Side-chain changes in a minibinder against a DUF2663 protein

A phenylalanine on a helix of the target, a DUF2663 domain-containing protein from Bacillaceae, meets methionines from a 66-residue helical minibinder. The site around it is largely nonpolar, with polar and charged residues toward one end.

Target sequence: MEEVIKNLEDWTDPATKQMLQNLVERKRKYDRLKSQHQLILFVAVSFSCFYFYYVYRLIYLPHFHSVTALFSAFFDDRFNPFFLFALLAVYGITGIWKRKADEAEEEFEALRREIIDKSKDLWDDGGSWRKRHIVFEIMKNHFDINLYHENK

Starting binder sequence: DIFTIFMIKSTISMIKFLIKALKQILEEAPPEVKPIIENAIRDLEKEEEYLEENLEELEEEEKESN

Co-folded model of the target and the binder:
């Protein structure tokens, strides 16, 4: 459990602290998957640009004068099947990571919205309610989690 | 962070190049492969839009941190 969440124990219910810790963990999972997807996509589009250059220089330019020659060169090229499979694989991986990131986002947002919607129940003591802003500020500043607004 | 913003901007630029190239190929493509190329363009356009939203969020977060 994060130290700053643990240090709330005097005026925040232990179950609420566990919910906040779960929210932090879901945020970290989402952020990790989002960063991984961005890196994988960068690699994928870089490889796509390389593949277009490969096809243009080695297949199109030598054979552009005949459609039959282009088809023969494209399908007879020794390395073209390997590049096509690699391209398919890397975009498949990109799609998988996109889905994982979207699922993690949905899980994070569902819990975030639950905490916002039930904030009065979670801090139902008058003293705890006034200190609610301290918790929201800690979550925003330490974990980049906005609990003030549903829309973000 | 500056490196993440640079990577996203570079990816967006490369996606725009790929979309332009695919649209040129689509004009000359046989009817049998046109749907495949159209789907690839659509998928790249979705990823470009997603990255532009992420870039906008990162730039807003950096502005709020200052």
């Amino acid at each position: 459990m994060e130290e700053v969440i643990k240090n709330l124990e005097d005026w925040t219910d232990p179950a609420t602290k566990q919910m906040l810790q779960n929210l932090v963990e879901r945020k970290r999972k989402y952020d990790r998957l989002k960063s991984q997807h961005q890196l994988i996509l960068f690699v994928a589009v870089s490889f796509s640009c390389f593949y277009f250059y490969y096809v243009y220089r080695l297949i199109y330019l030598p054979h552009f004068h005949s459609v039959t020659a282009l088809f023969s060169a494209f399908f007879d090229d020794r390395f073209n099947p390997f590049f096509l499979f690699a391209l398919l694989a890397v975009y498949g991986i990109t799609g998988i990571w996109k889905r994982k990131a979207d699922e993690a986002e949905e899980e994070f947002e569902a819990l975030r919205r639950e905490i916002i919607d039930k904030s009065k129940d979670l801090w139902d003591d008058g003293g705890s309610w006034r200190k609610r802003h301290i918790v929201f500020e800690i979550m925003k500043n330490h974990f980049d989690i906005n609990l003030y607004h549903e829309n973000k | 962070d500056i490196f993440t913003i640079f990577m996203i901007k570079s990816t967006i630029s490369m996606i725009k190049f790929l979309i332009k190239a695919l649209k040129q190929i689509l004009e000359e493509a046989p009817p049998e492969v046109k749907p495949i190329i159209e789907n690839a363009i659509r998928d790249l356009e979705k990823e470009e839009e997603y990255l532009e939203e992420n870039l906008e969020e990162l730039e807003e977060e950096e502005k709020e941190s200052n």

All structures and outcomes here are predictions from a structural model, plausible but untested by experiment. Each mutant is made from and compared with the running best, initially the starting binder. Changes are always in the binder, and the residues they touch are the target's.

Binder I8 touches target Q38, while M14 lies against F42, V45, S46 and C49. What do I8L and M14V do together?

Prediction: Binding is much weaker in the model, which finds no reliable placement for the binder. Valine may be too short to cover methionine's patch, though I8L could also contribute.

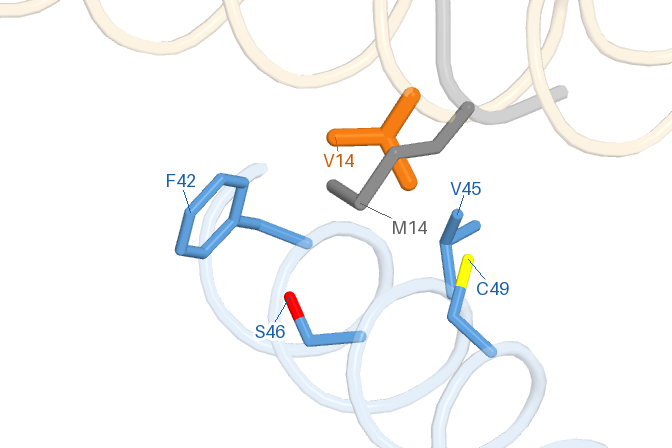
M14V beside target F42, V45, S46 and C49, with the old side chain gray, the new one orange and target residues blue. Each close-up shows one of several predicted models, with close polar atoms joined by dashes; the description keeps to bonds found in a majority of the models.

Binder M7 rests on Q38, L39 and F42. How does M7L fare?

Prediction: The change is expected to hurt, and the binding arrangement becomes uncertain. Leucine is also hydrophobic, so methionine's reach and flexibility probably matter.

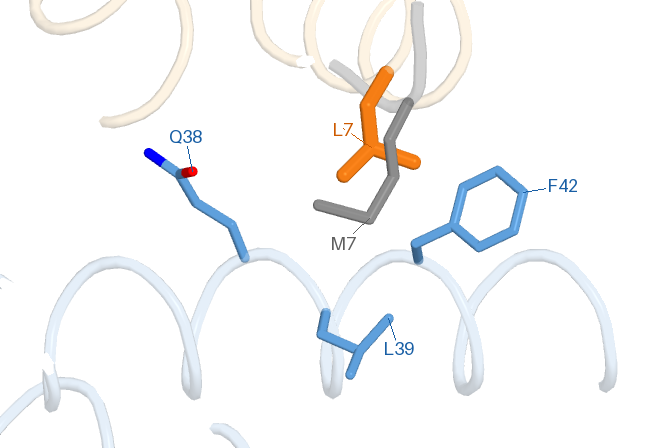
M7L with target Q38, L39 and F42.

Binder L44 grazes Y91, and E47 hydrogen-bonds to H37 while touching L41. What follows from L44F with E47D?

Prediction: The pair is predicted to stabilize the complex and joins the running best. F44 packs against Y91, while D47 keeps L41 but loses the hydrogen bond. Target V45 gains contact with binder T11 and loses it with L18. Aromatic packing may explain the gain, but neither change is tested alone.

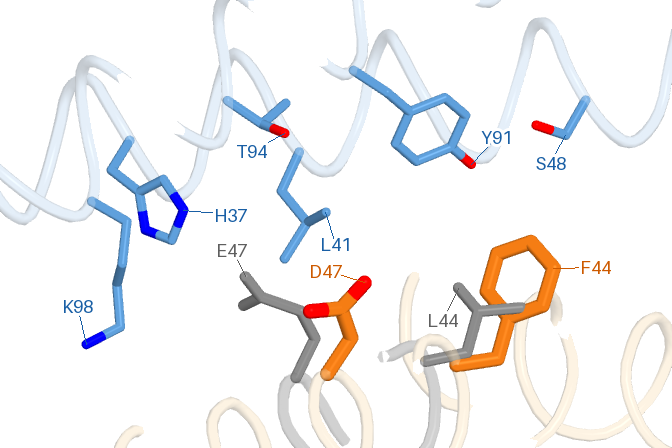
L44F and E47D among target residues including H37, L41 and Y91.

Binder M14 covers the patch from F42 to C49, and Y50 touches K98 and H37, hydrogen-bonding to the latter. What about M14I with Y50Q?

Prediction: The calculation strongly disfavors this mutant and cannot place it reliably. Both side chains shorten, so either could leave a gap.

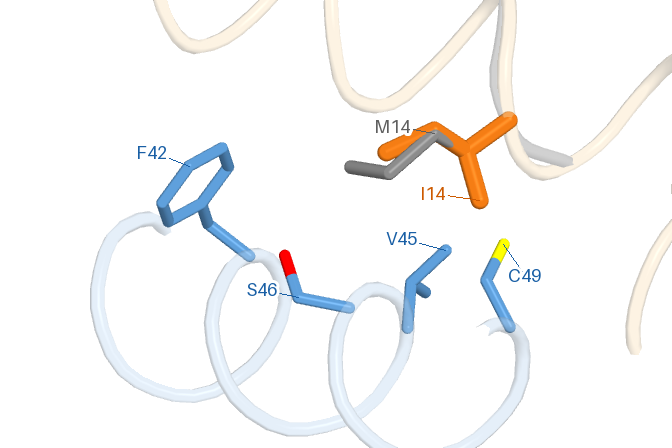
M14I overlaid on the earlier pose, with target F42, V45, S46 and C49.

With binder M14 still against F42, V45, S46 and C49, what does M14L do alone?

Prediction: Modelled binding is weaker. L14 keeps V45 and C49 but loses F42 and S46, suggesting that a shorter, branched side chain cannot span this patch.

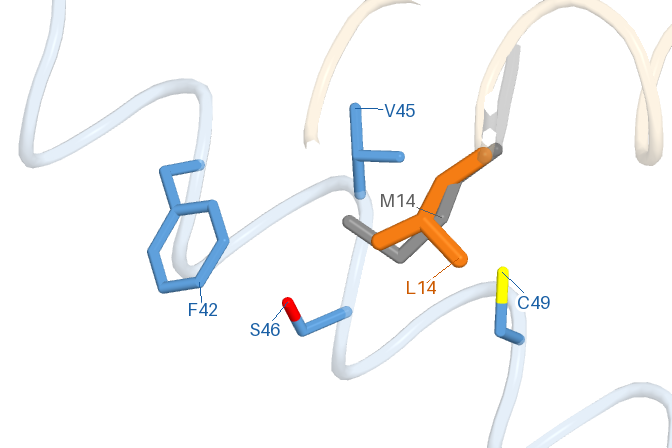
M14L with target F42, V45, S46 and C49.

Binder M7 contacts Q38, L39 and F42, and L22 contacts F52. How do M7W and L22I affect the complex?

Prediction: They are expected to destabilize it greatly, and no dependable arrangement emerges. Tryptophan may fit poorly in methionine's place, although isoleucine could also disturb packing.

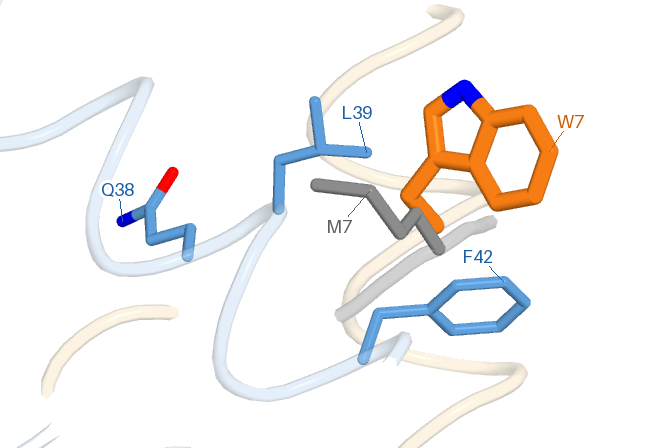
M7W with target Q38, L39 and F42.

Binder N54 lies against K34. What happens with N54E?

Prediction: Computed binding is stronger, and the change is carried forward. E54 forms a salt bridge with K34 and a hydrogen bond to Q38, which apparently outweigh the loss of binder E57's bridge to K34.

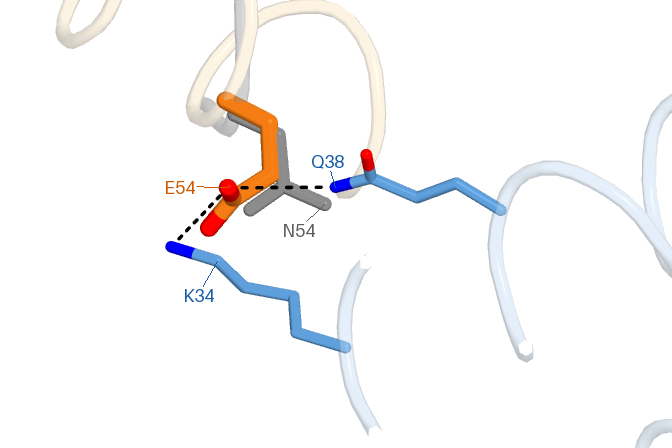
N54E with target K34 and Q38.

Binder E27 and K46 have no lasting contact with the target. What comes of reversing their charges with E27K and K46D?

Prediction: Modelled binding is essentially unchanged, and the running best stays. Binder I25 picks up contact with F52, but neither new residue engages the target, which probably explains the tolerance.

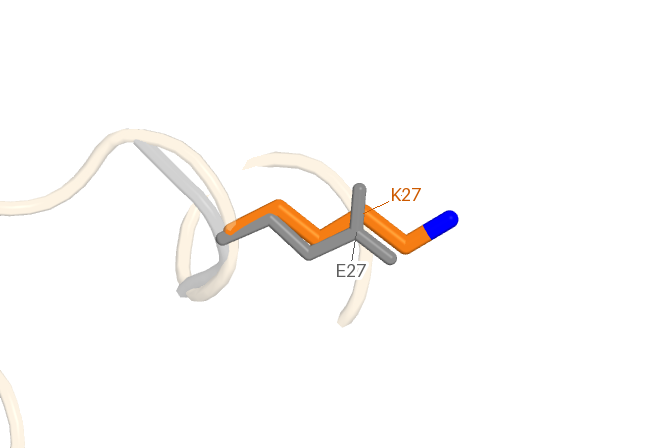
E27K, with no target residue near enough to draw.

Binder D47 touches L41, while Y50 now hydrogen-bonds to Q38 and rests on H37 and K98. How do D47N and Y50F fare?

Prediction: They are expected to hurt badly. N47 keeps L41, but F50 retains only H37, and binder E54 also loses its bond to Q38. The missing tyrosine hydroxyl is a plausible cause, though removing the charge at 47 may contribute.

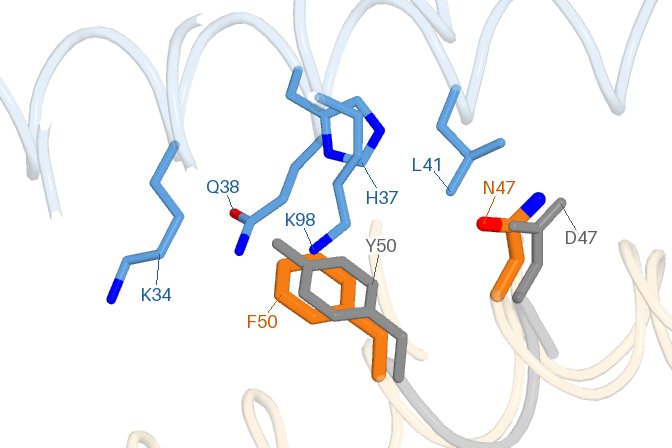
D47N and Y50F with target K34, H37, Q38, L41 and K98.

Binder Y50 and E54 both hydrogen-bond to Q38, and E54 pairs with K34. What if Y50F is combined with E54I?

Prediction: Computed binding is far weaker, with no trustworthy bound structure. The likely reason is that neither new side chain can make those polar bonds.

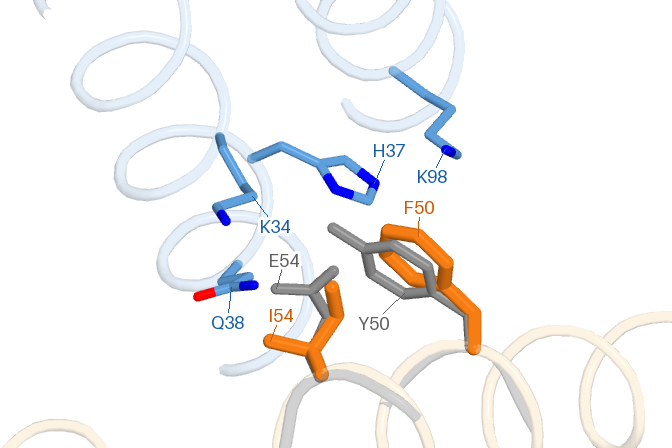
Y50F and E54I overlaid on the earlier pose, with target K34, H37, Q38 and K98.

Binder T4 only brushes Q38, and D47 sits against L41. What do T4H and D47Q bring?

Prediction: The calculation is about indifferent, so neither is kept. H4 hydrogen-bonds to Q38 and Q47 still touches L41, while binder Y50 loses K98. Gain and loss may cancel.

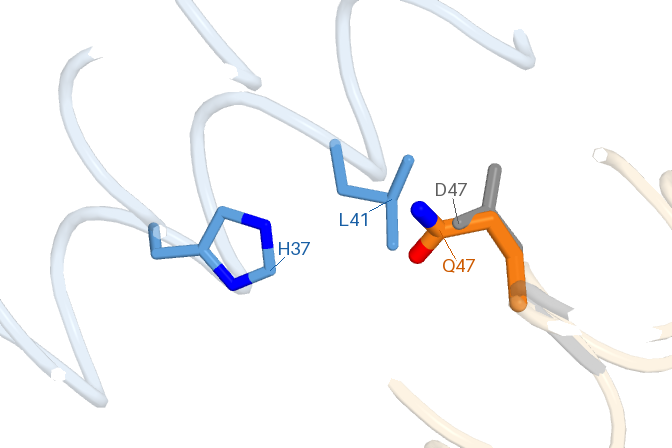
D47Q with target H37 and L41.

Binder L51 packs against L41, and E54 bonds with K34 and Q38. What is the effect of L51I with E54N?

Prediction: The pair is predicted to destabilize the complex severely, leaving the binder's position unresolved. Returning to asparagine presumably gives up the earlier gain, and isoleucine's branching near the backbone may add to the cost.

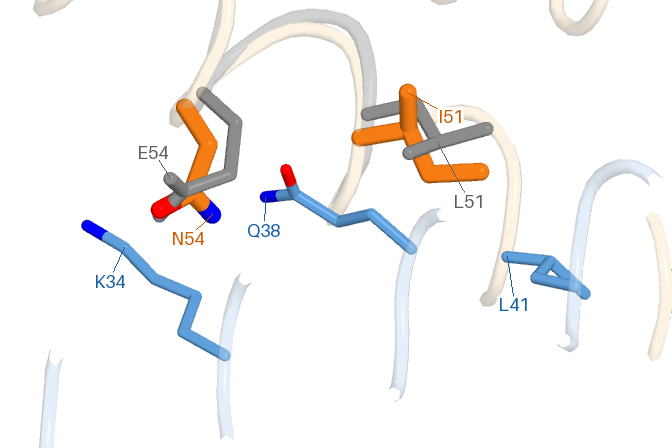
L51I and E54N overlaid on the earlier pose, with target K34, Q38 and L41.

Binder I8 now makes only glancing contact with Q38. How does I8F fare?

Prediction: It is strongly disfavored by the calculation, and no clear binding mode appears. The ring may crowd its surroundings, but the faint original contact does not explain so large an effect.

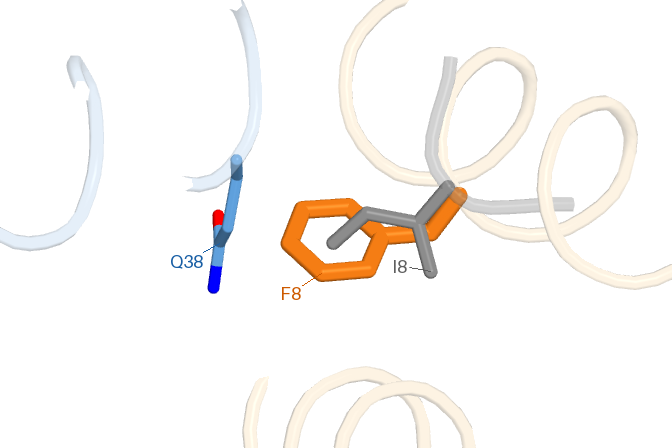
I8F overlaid on the earlier pose, with target Q38.

Binder M14 spans F42, V45, S46 and C49, and A21 touches F52. What results from M14L with A21F?

Prediction: Modelled binding is much weaker. L14 again loses F42 and S46, while F21 reaches only F52, as alanine does. The larger ring apparently offers no compensation and may cost something itself.

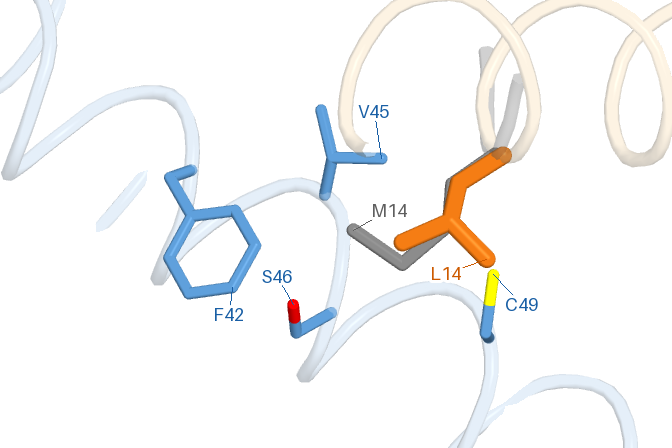
M14L beside target F42, V45, S46 and C49.

Binder M7 meets Q38, L39 and F42, and L18 sits on S48 and C49. What do M7R and L18W do?

Prediction: They are expected to hurt greatly, and the model cannot settle on a placement. A charge beside nonpolar residues, a bulky ring against the target helix, or both could be responsible.

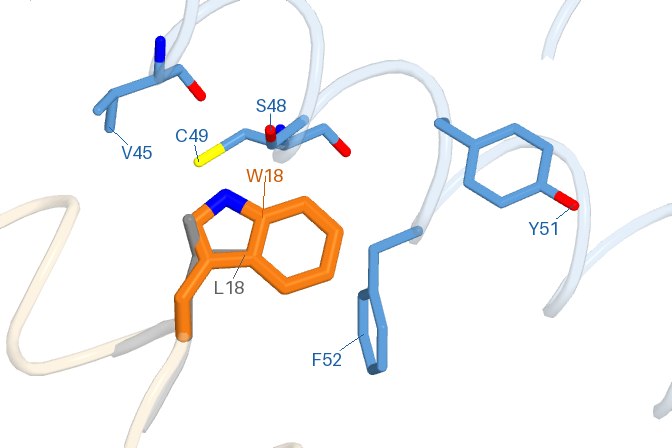
L18W overlaid on the earlier pose, with target V45, S48, C49, Y51 and F52.

Binder I15 touches V45, and F44 lies against Y91. What about I15L with F44Y?

Prediction: Computed binding stays about level, and the running best is retained. Both contacts survive, and Y44 adds a hydrogen bond to S48. These positions seem to accept close relatives.

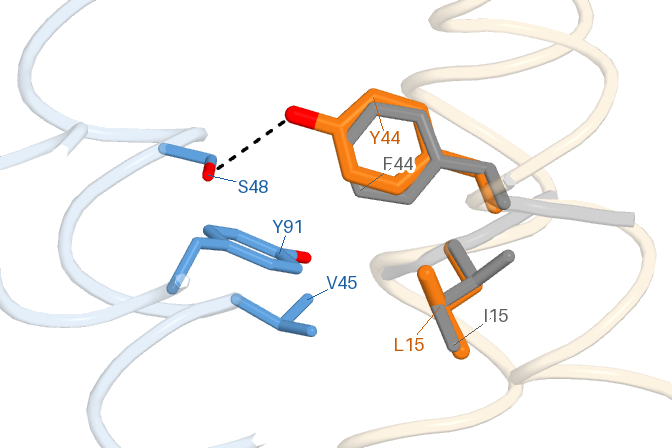
I15L and F44Y with target V45, S48 and Y91.

Binder D1 has no persistent target contact, while E61 sits near the similarly charged D144. How do D1S and E61K fare?

Prediction: The calculation favors this mutant, which becomes the running best. K61 forms a salt bridge with D144, though it also approaches the positive K27, and S1 remains unengaged. Turning repulsion into attraction is the likely benefit, but the changes are not tested separately.

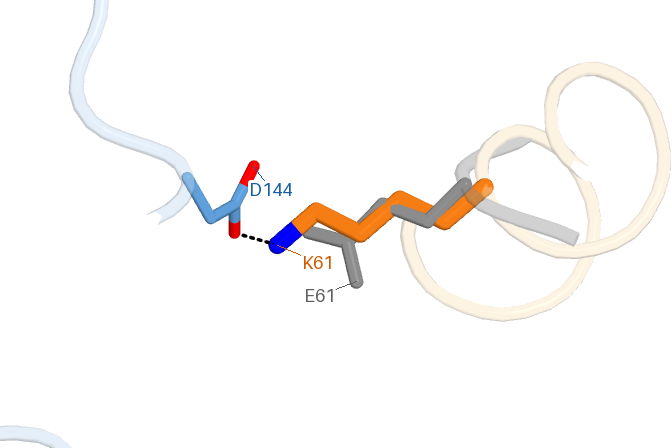
E61K with target D144.

Binder M7 contacts Q38, L39 and F42, and I25 just skims F52. What happens with M7W and I25W?

Prediction: The pair is predicted to destabilize the complex. W25 reaches F52, Y56 and Y60, and binder P30 and E32 meet V67. However, W7 keeps only F42, binder F44 trades Y91 for S48, and D47 leaves L41. The new contacts seem to come at the expense of more useful ones.

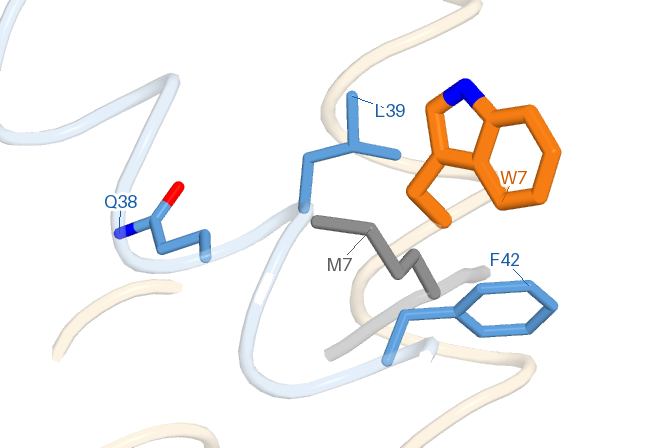
M7W beside target Q38, L39 and F42.

Binder E54 pairs with K34 and hydrogen-bonds to Q38. What does E54K do?

Prediction: Binding is expected to be far weaker, and no credible bound arrangement is found. Lysine probably repels K34 where glutamate attracts it, consistent with neutral asparagine being an intermediate case.

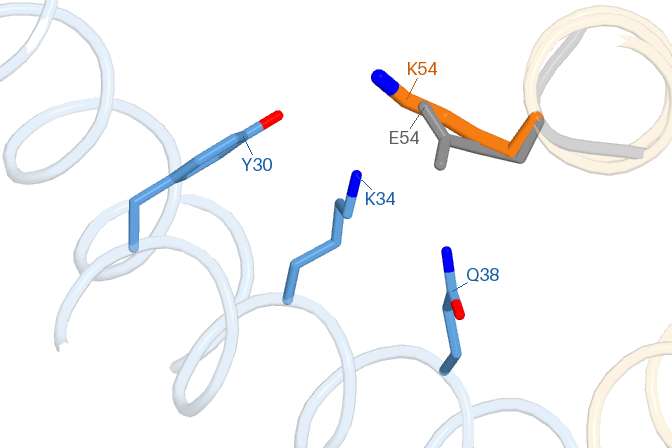
E54K overlaid on the earlier pose, with target Y30, K34 and Q38.

The best design overall carries D1S, L44F, E47D, N54E and E61K, and its predicted binding is much stronger than the starting binder's, with a confidently modelled interface.

Final binder sequence: SIFTIFMIKSTISMIKFLIKALKQILEEAPPEVKPIIENAIRDFEKDEEYLEEELEELEEKEKESN

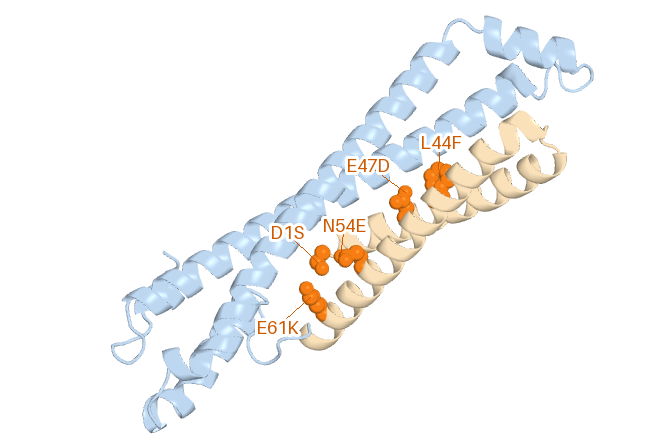
The final complex, with the target pale blue, the binder pale orange and side chains that differ from the start as orange spheres.

On the binder's first helix, the predictions favor long, flexible methionines at 7 and 14 around target F42, supported by T11, I15 and L18 along the target helix and by F17 and A21 at F52. Even leucine is disfavored in place of either methionine, as is phenylalanine at 8.

On the second helix, they favor an aromatic ring at 44 against target Y91, with D47 and L51 on L41, although glutamine appears tolerable at 47. At the polar end, the favored design has tyrosine at 50 bonding to Q38, glutamate at 54 facing K34 and lysine at 61 facing D144. Of the second-helix preferences, only that at 54 rests on single changes. The predictions argue against a positive charge there, against stripping the polar groups around Q38, and against bulky replacements that gain new contacts by displacing established ones.